User: What is the target, and where does the binder sit on it?

Model: It is a thioredoxin family protein from Hyalangium. The binder, a nanobody, covers the region around the family's characteristic cysteine pair and the neighboring loops. Every structure and outcome here comes from prediction, with no binding measured.

User: The target is: MSGKPQEVNGEALARAVASSPVPVLVDLWAPWCAPCRAATPVVEAVGKAQAGRLLVLKLNTDEHPQAASALGVRGIPTFVVYAQGREVARRSGLMPRAEMERWVMEAQGGSAGMRT

The starting nanobody, numbered sequentially rather than by an antibody scheme, is: QVQLVESGGGSVQAGGSLRLSCAASGNTFSIYGMGWFRQAPGKEREGVAALERNSGTTYYADSVKGRFTVSLDNAKNTVYLQMNSLKPEDTALYYCAALALRRLSSTGSPYSEFYWGQGTQVTVSA

A model of the two together, with the target as the first chain:
Amino acid sequence: MSGKPQEVNGEALARAVASSPVPVLVDLWAPWCAPCRAATPVVEAVGKAQAGRLLVLKLNTDEHPQAASALGVRGIPTFVVYAQGREVARRSGLMPRAEMERWVMEAQGGSAGMRT
Amino acid sequence: QVQLVESGGGSVQAGGSLRLSCAASGNTFSIYGMGWFRQAPGKEREGVAALERNSGTTYYADSVKGRFTVSLDNAKNTVYLQMNSLKPEDTALYYCAALALRRLSSTGSPYSEFYWGQGTQVTVSA
């Protein structure tokens, strides 16, 4: 895996979450969302830095609104981390690369507690 | 705190034209984008056209490129959708949408919140 974010629909997202041997970072976004576009290079950099250890997916909420609704997305960008088929962290809003790297690593670190 | 009201829907024959309007009211300062979605019976809602207020950048679904034009009257906070060369496949409930820029109180992180209108019906007969 190159760590490059992969575009998915709701079915592909669910399949990847269920079957991924590594944690999954999901970027929920839309093309006309300015903070979402600013987050794209951040998400790309995080995925590249963790190639082979993190699967990065993007879901376009304009193209897949039912999947976005099922995930309870109210604002974008929203980032969700899954580990072993389970949501372990969720956070909305643009964040700097170092903050996202830290947040993703903390979510992976095996904490039994849920993050909100 | 933002209200969107669509108008201009109706019935036309194939090849005809309609112009939809959507007026935004309330706290419109934070709205940086406005656009249109549609939902046909038995299908998912899909994006049709959108416009960014400041840059004027427009976005169109492939199925409507060359036939539909989105535009904005900033003074009236009103987005329009000019629909030409209408086809039966364009029959749908058309929703106005707006993106408002927000910041999370806990971190200051910017994000966008969606606002939706109630929809206006467009019916295109063969």
């Amino acid at each position: 895996m190159s760590g490059k974010p992969q575009e998915v629909n709701g079915e592909a997202l669910a399949r990847a979450v269920a079957s991924s041997p590594v944690p999954v970072l999901v970027d929920l976004w839309a093309p006309w969302c300015a903070p979402c576009r600013a987050a794209t290079p951040v998400v790309e950099a995080v995925g590249k830095a963790q190639a082979g250890r993190l699967l990065v997916l993007k879901l376009n909420t304009d193209e897949h609104p039912q999947a976005a609704s099922a995930l309870g997305v109210r604002g974008i960008p929203t980032f969700v981390v899954y580990a072993q088929g389970r949501e372990v962290a969720r956070r909305s809003g643009l964040m700097p690369r170092a903050e996202m790297e830290r947040w993703v690593m903390e979510a992976q670190g095996g904490s039994a507690g849920m993050r909100t | 705190q933002v209200q969107l009201v669509e108008s201009g829907g109706g019935s036309v024959q194939a090849g005809g034209s309609l112009r939809l309007s959507c007026a935004a009211s309330g706290n419109t300062f934070s709205i940086y984008g406005m656009g249109w979605f549609r939902q046909a019976p038995g299908k998912e809602r899909e994006g049709v056209a959108a416009l960014e207020r400041n840059s004027g950048t427009t976005y169109y679904a492939d199925s409507v490129k060359g036939r539909f034009t989105v535009s904005l009257d900033n003074a009236k906070n009103t987005v329009y959708l000019q629909m030409n060369s209408l086809k039966p496949e364009d029959t749908a409930l058309y929703y106005c949408a707006a993106l408002a820029l927000r910041r999370l109180s806990s971190t200051g992180s910017p994000y966008s919140e969606f606002y939706w209108g109630q929809g206006t019906q467009v019916t295109v007969s063969a």

The first trial is E to D at position 52, in CDR2, where the glutamate forms a salt bridge with target R37. Is that beneficial?

Model: No, it is predicted to be detrimental, and no reliable pose emerges. The shorter acid may reach R37 less easily in this design. The start remains the current lead.

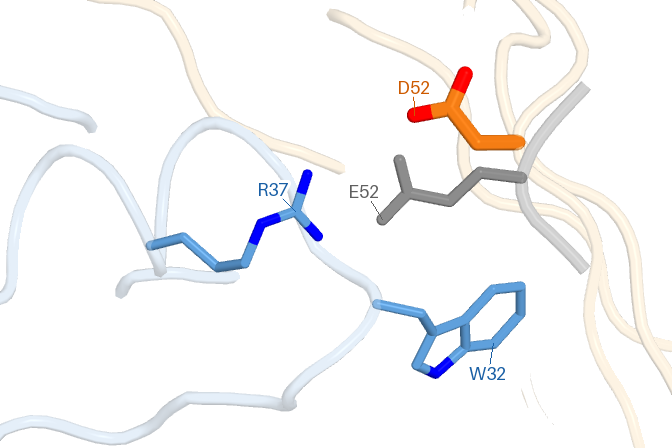
E to D at position 52 near target W32 and R37, with the old side chain gray, the new one orange and target residues blue. Each close-up shows one of several predicted models, with close polar atoms joined by dashes; the discussion ignores those that don't recur across predictions.

User: Binder G35, in CDR1, grazes target W32. Does G to Y at position 35 make a stronger partner?

Model: No, a far weaker one is predicted, without a trustworthy pose. The ring probably crowds W32.

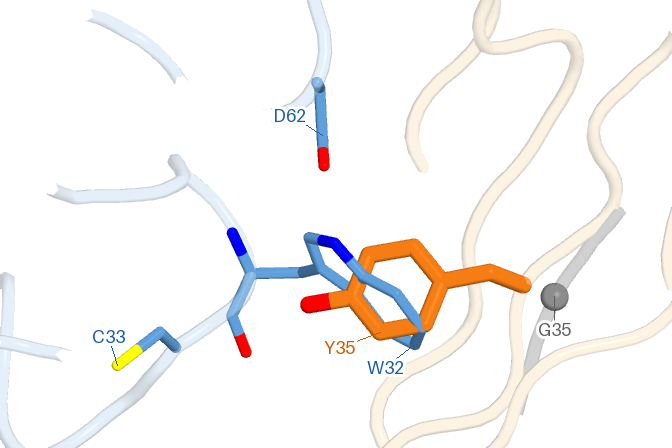
G to Y at position 35, laid onto the earlier pose, with target W32, C33 and D62.

User: Binder S112, in CDR3, hydrogen bonds to target I76, backbone to backbone. Does S to K at position 112 hurt or help?

Model: It hurts predicted binding badly, leaving the pose uncertain. Lysine may be too long to fit where the backbones meet.

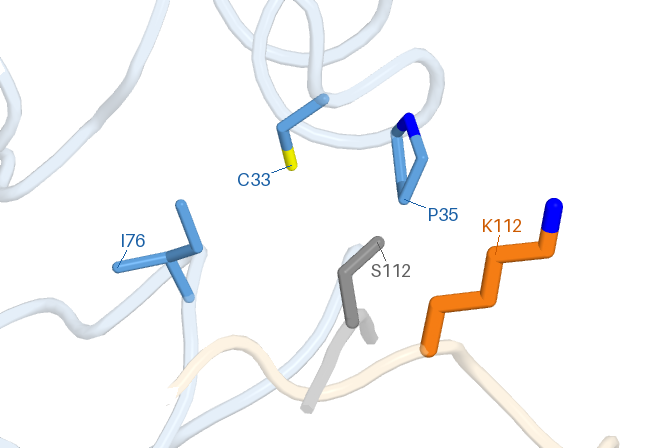
S to K at position 112, with target C33, P35 and I76.

User: Back at the partner of target R37, what is the effect of E to F at position 52?

Model: Strongly negative in the prediction, with no dependable pose. Phenylalanine cannot form the salt bridge, and its bulk may add to the cost.

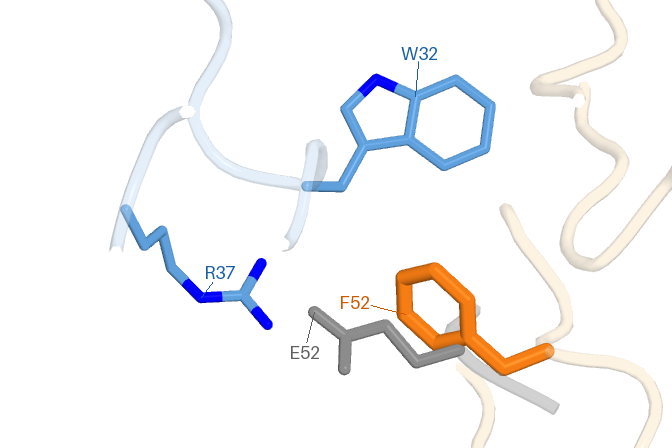
E to F at position 52, with target W32 and R37.

User: Take G to R at position 35 with F to L at position 114, in CDR3. The glycine grazes target W32, and the phenylalanine rests against W32 and I76. Is that an improvement?

Model: No, predicted binding is about the same, so the current lead stays. Binder R35 lies against W32 and pairs with target D62, while L114 makes a backbone hydrogen bond to target R74. Lost packing on target W32, C33 and Q66 may offset those gains.

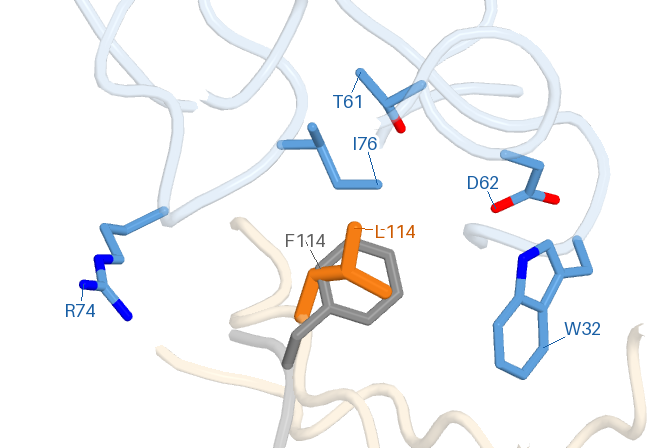
F to L at position 114, with target W32, D62, R74 and I76.

User: Binder Y32, in CDR1, touches target C33 and A34 and hydrogen bonds to the A34 backbone. Is Y to L at position 32 beneficial?

Model: No, it is predicted to be inconsequential and is not kept. Leucine only brushes target P35, and other contacts come and go, suggesting that the tyrosine is dispensable.

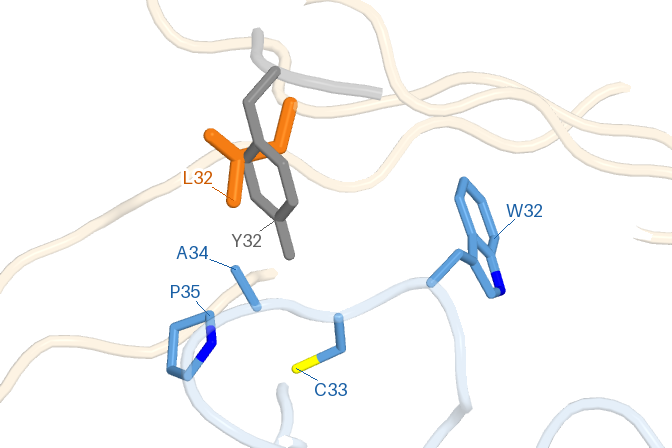
Y to L at position 32, with target C33, A34 and P35.

User: Binder L104, in CDR3, hardly reaches target S92. Does L to D at position 104 give a stronger partner?

Model: Yes, a stronger one is predicted, and it becomes the current lead. Aspartate hardly reaches S92 either, but binder T107 now rests on target R91. The benefit may be indirect, through the loop's shape.

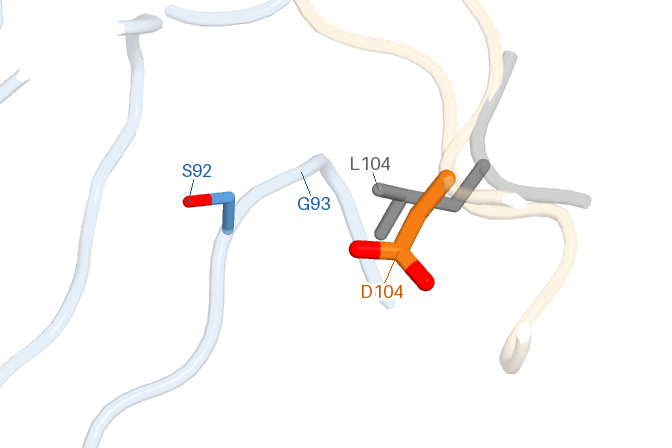
L to D at position 104, with target S92 and G93.

User: Does F to K at position 114, replacing the ring against target W32 and I76, hurt or help?

Model: It helps predicted binding and joins D104 in the current lead. Lysine forms a salt bridge with target D62, which apparently outweighs the ring's packing.

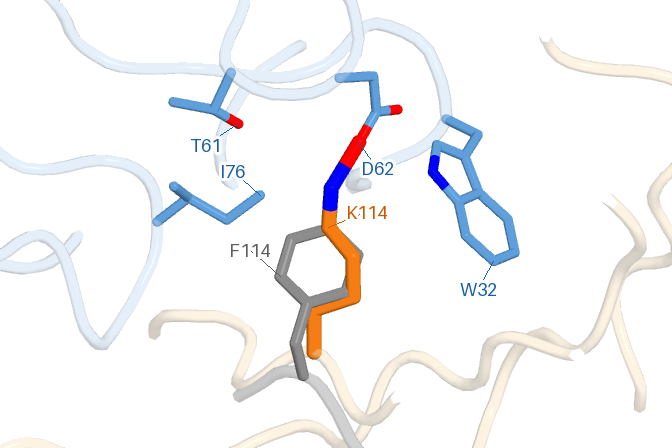
F to K at position 114, with target W32, D62 and I76.

User: Binder T107, in CDR3, leans on target R91. What is the effect of T to L at position 107?

Model: Strongly negative, as predicted binding goes. Leucine still leans on R91, so the contacts do not explain the drop.

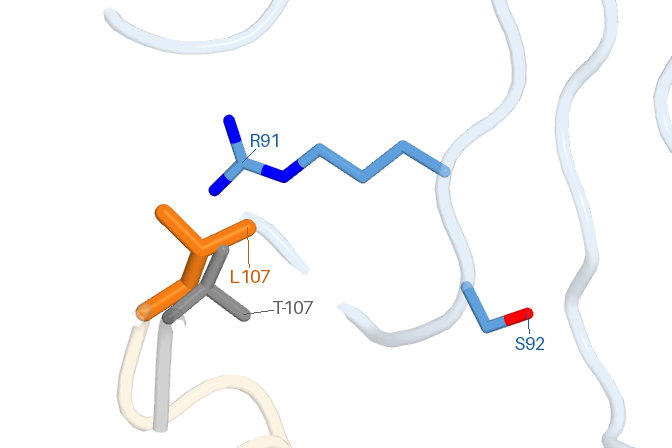
T to L at position 107, with target R91 and S92.

User: Consider L to K at position 99 with S to H at position 109, both in CDR3. The leucine covers target W32 and C33. The serine touches G93 and hydrogen bonds to R91 and the L94 backbone. An improvement?

Model: No, a large predicted regression. Binder K99 bonds to the W32 backbone and pairs with D62 but leaves C33. H109 touches target G93, L94 and M95 and bonds to target E99, losing both of serine's hydrogen bonds. Either mutation could be responsible.

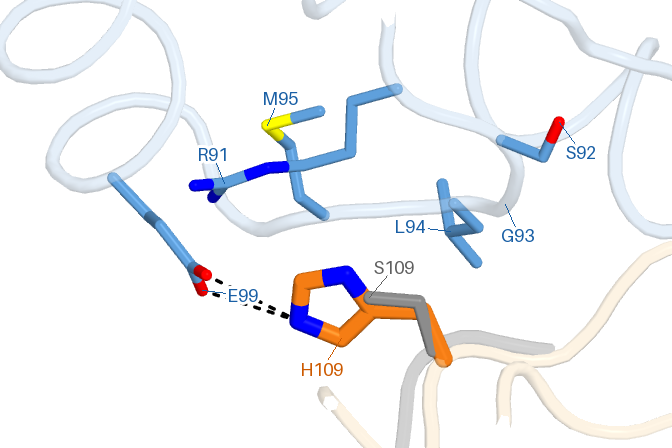
S to H at position 109, with target R91, G93, L94, M95 and E99.

User: In the current lead, binder G35 still grazes target W32. Is G to Y at position 35 beneficial here?

Model: No, it is predicted to be detrimental. Tyrosine meets W32 and bonds to its backbone, but binder A97 loses touch with W32, again suggesting crowding.

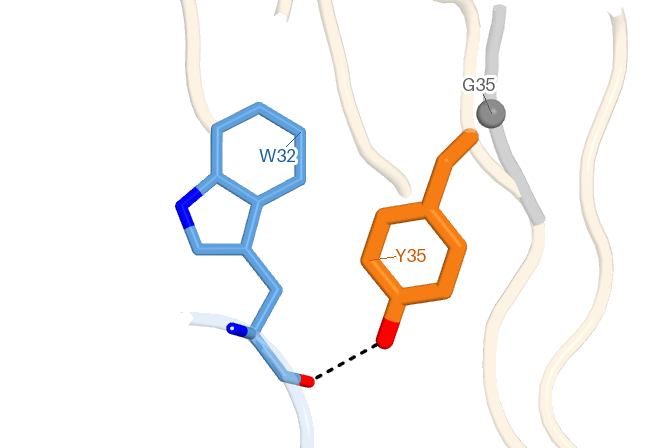
G to Y at position 35, with target W32.

User: Binder L101, in CDR3, sits against target P35. Does L to V at position 101 make a stronger partner?

Model: No, a weaker one is expected. Valine keeps no consistent contact, probably being too short to reach the proline.

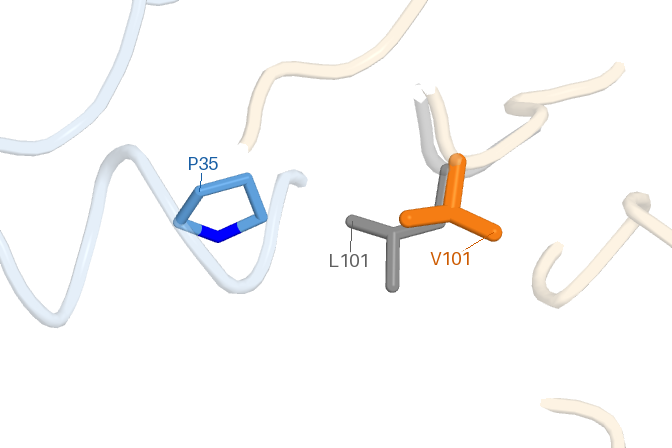
L to V at position 101, with target P35.

User: Take T to D at position 107 with P to S at position 110. The threonine touches target R91, while the proline lies against L94 and shares a backbone hydrogen bond with it. Do they hurt or help?

Model: They hurt greatly in the prediction. Binder D107 has no lasting contact, and S110 keeps the bond without the packing. Binder S109 loses its L94 bond, and Y111 leaves target G75. The loop may loosen without proline, though neither mutation is isolated.

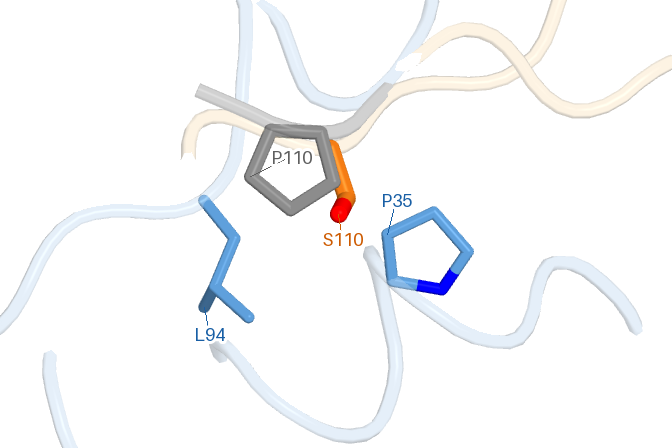
P to S at position 110, with target P35 and L94.

User: What is the effect of G to I at position 35, the glycine beside target W32?

Model: The predicted effect is negative. Isoleucine touches W32, but binder F37 and A97 lose it, and L99 loses target C33. One new contact seems to displace several existing ones.

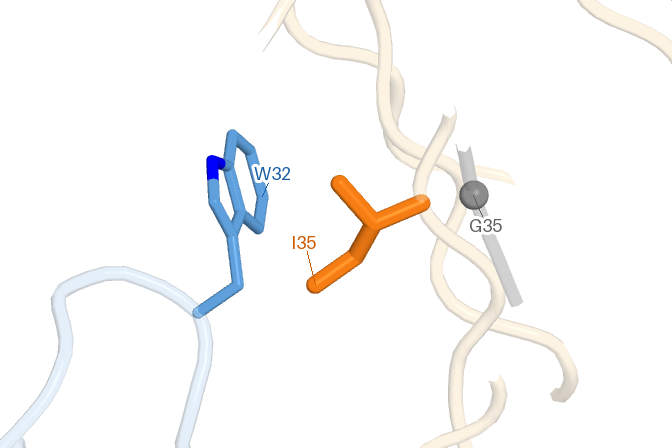
G to I at position 35, with target W32.

User: Binder M34 skims target W32, and Y111 lies over target G75. Is M to V at position 34 with Y to M at position 111 an improvement?

Model: No, a predicted regression. Both replacements keep the same contacts, leaving the cause and each mutation's share unclear.

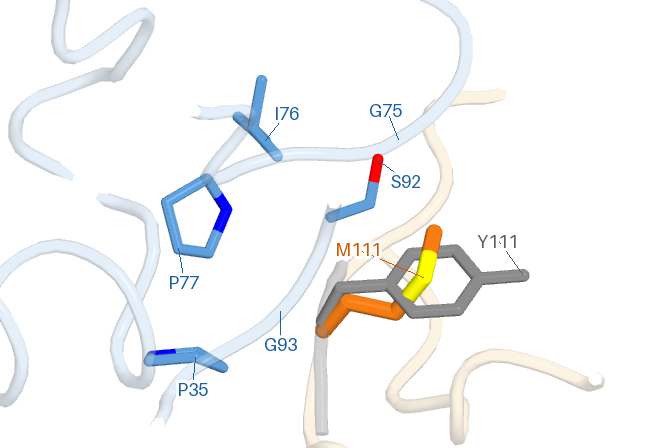
Y to M at position 111, with target G75, I76 and P77.

User: Is L to R at position 99, replacing the leucine on target W32 and C33, beneficial?

Model: No, it is predicted to be highly detrimental. Arginine touches W32, bonds to its backbone and pairs with D62, but leaves C33. Binder Y32 trades its A34 bond for contact with C33. Burying a charge in this nonpolar spot probably costs more than the new bonds return.

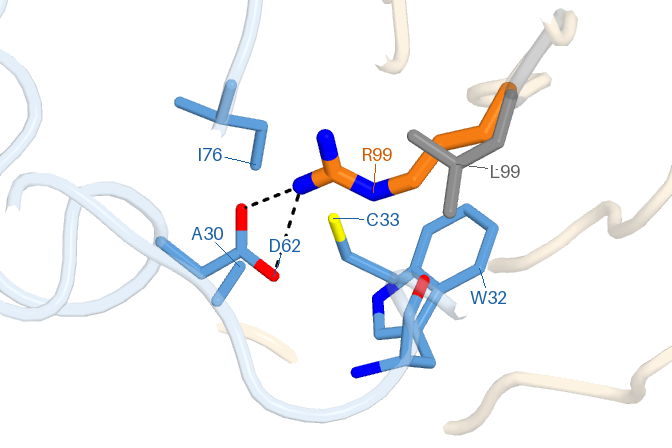
L to R at position 99, with target W32, C33 and D62.

User: Does L to D at position 99 with T to Q at position 107 give a stronger partner? The originals touch target W32 and C33, and R91, respectively.

Model: No, a far weaker one is predicted. Binder D99 scarcely meets W32, A97 loses it, and Q107 shifts to target S92. This fits a nonpolar preference at position 99, although either mutation may contribute.

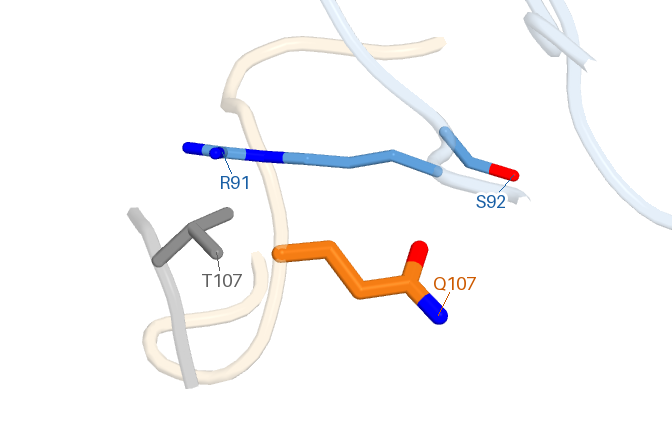
T to Q at position 107, with target R91 and S92.

User: Binder Y32 touches target A34 and bonds to its backbone, while E52 pairs with target R37. Does Y to N at position 32 with E to D at position 52 hurt or help?

Model: The pair helps predicted binding and enters the current lead. N32 just brushes target A34 and P35, D52 keeps the salt bridge, and binder Y59 gains contact with target P31. Since D52 alone harmed the starting design, its effect seems to depend on its surroundings, and neither mutation can take sole credit.

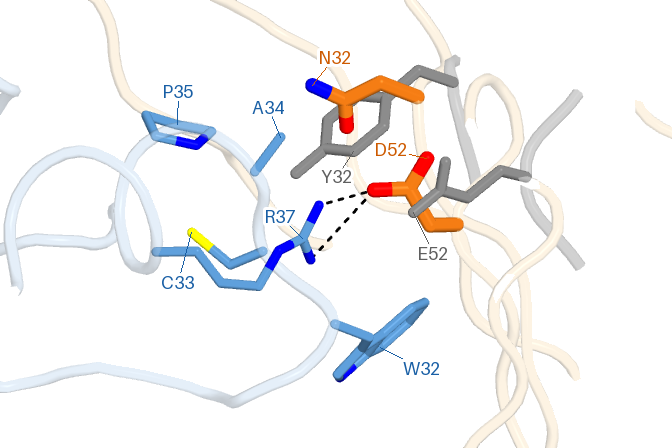
Y to N at position 32 and E to D at position 52, with target A34, P35 and R37.

User: Which design is best overall?

Model: That last one, carrying N32, D52, D104 and K114. Its predicted binding is far better than the start's, with a confidently modelled interface.

Its sequence is: QVQLVESGGGSVQAGGSLRLSCAASGNTFSINGMGWFRQAPGKEREGVAALDRNSGTTYYADSVKGRFTVSLDNAKNTVYLQMNSLKPEDTALYYCAALALRRDSSTGSPYSEKYWGQGTQVTVSA

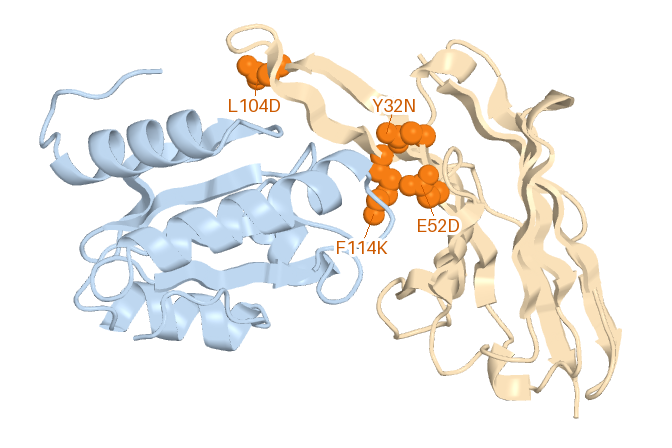
The final complex, with the target pale blue, the binder pale orange and side chains that differ from the start as orange spheres.

User: What does this target want from a binder?

Model: The predictions favor a snug, largely nonpolar pocket for target W32, lined by binder F37, A50, Y59, A97 and L99, with glycine at position 35 leaving room. Leucine at 101 reaches target P35. Charges suit the edges, with an acid at 52 for target R37 and lysine at 114 for target D62. In CDR3, they favor aspartate at 104, threonine at 107, and keeping S109, P110, Y111 and S112, a stretch that hydrogen bonds to the backbone of target L94 and I76.

They argue against charge at binder position 99, even when it makes a salt bridge, and against adding bulk at 35 alone, phenylalanine at 52, a shorter side chain at 101, leucine at 107 or lysine at 112.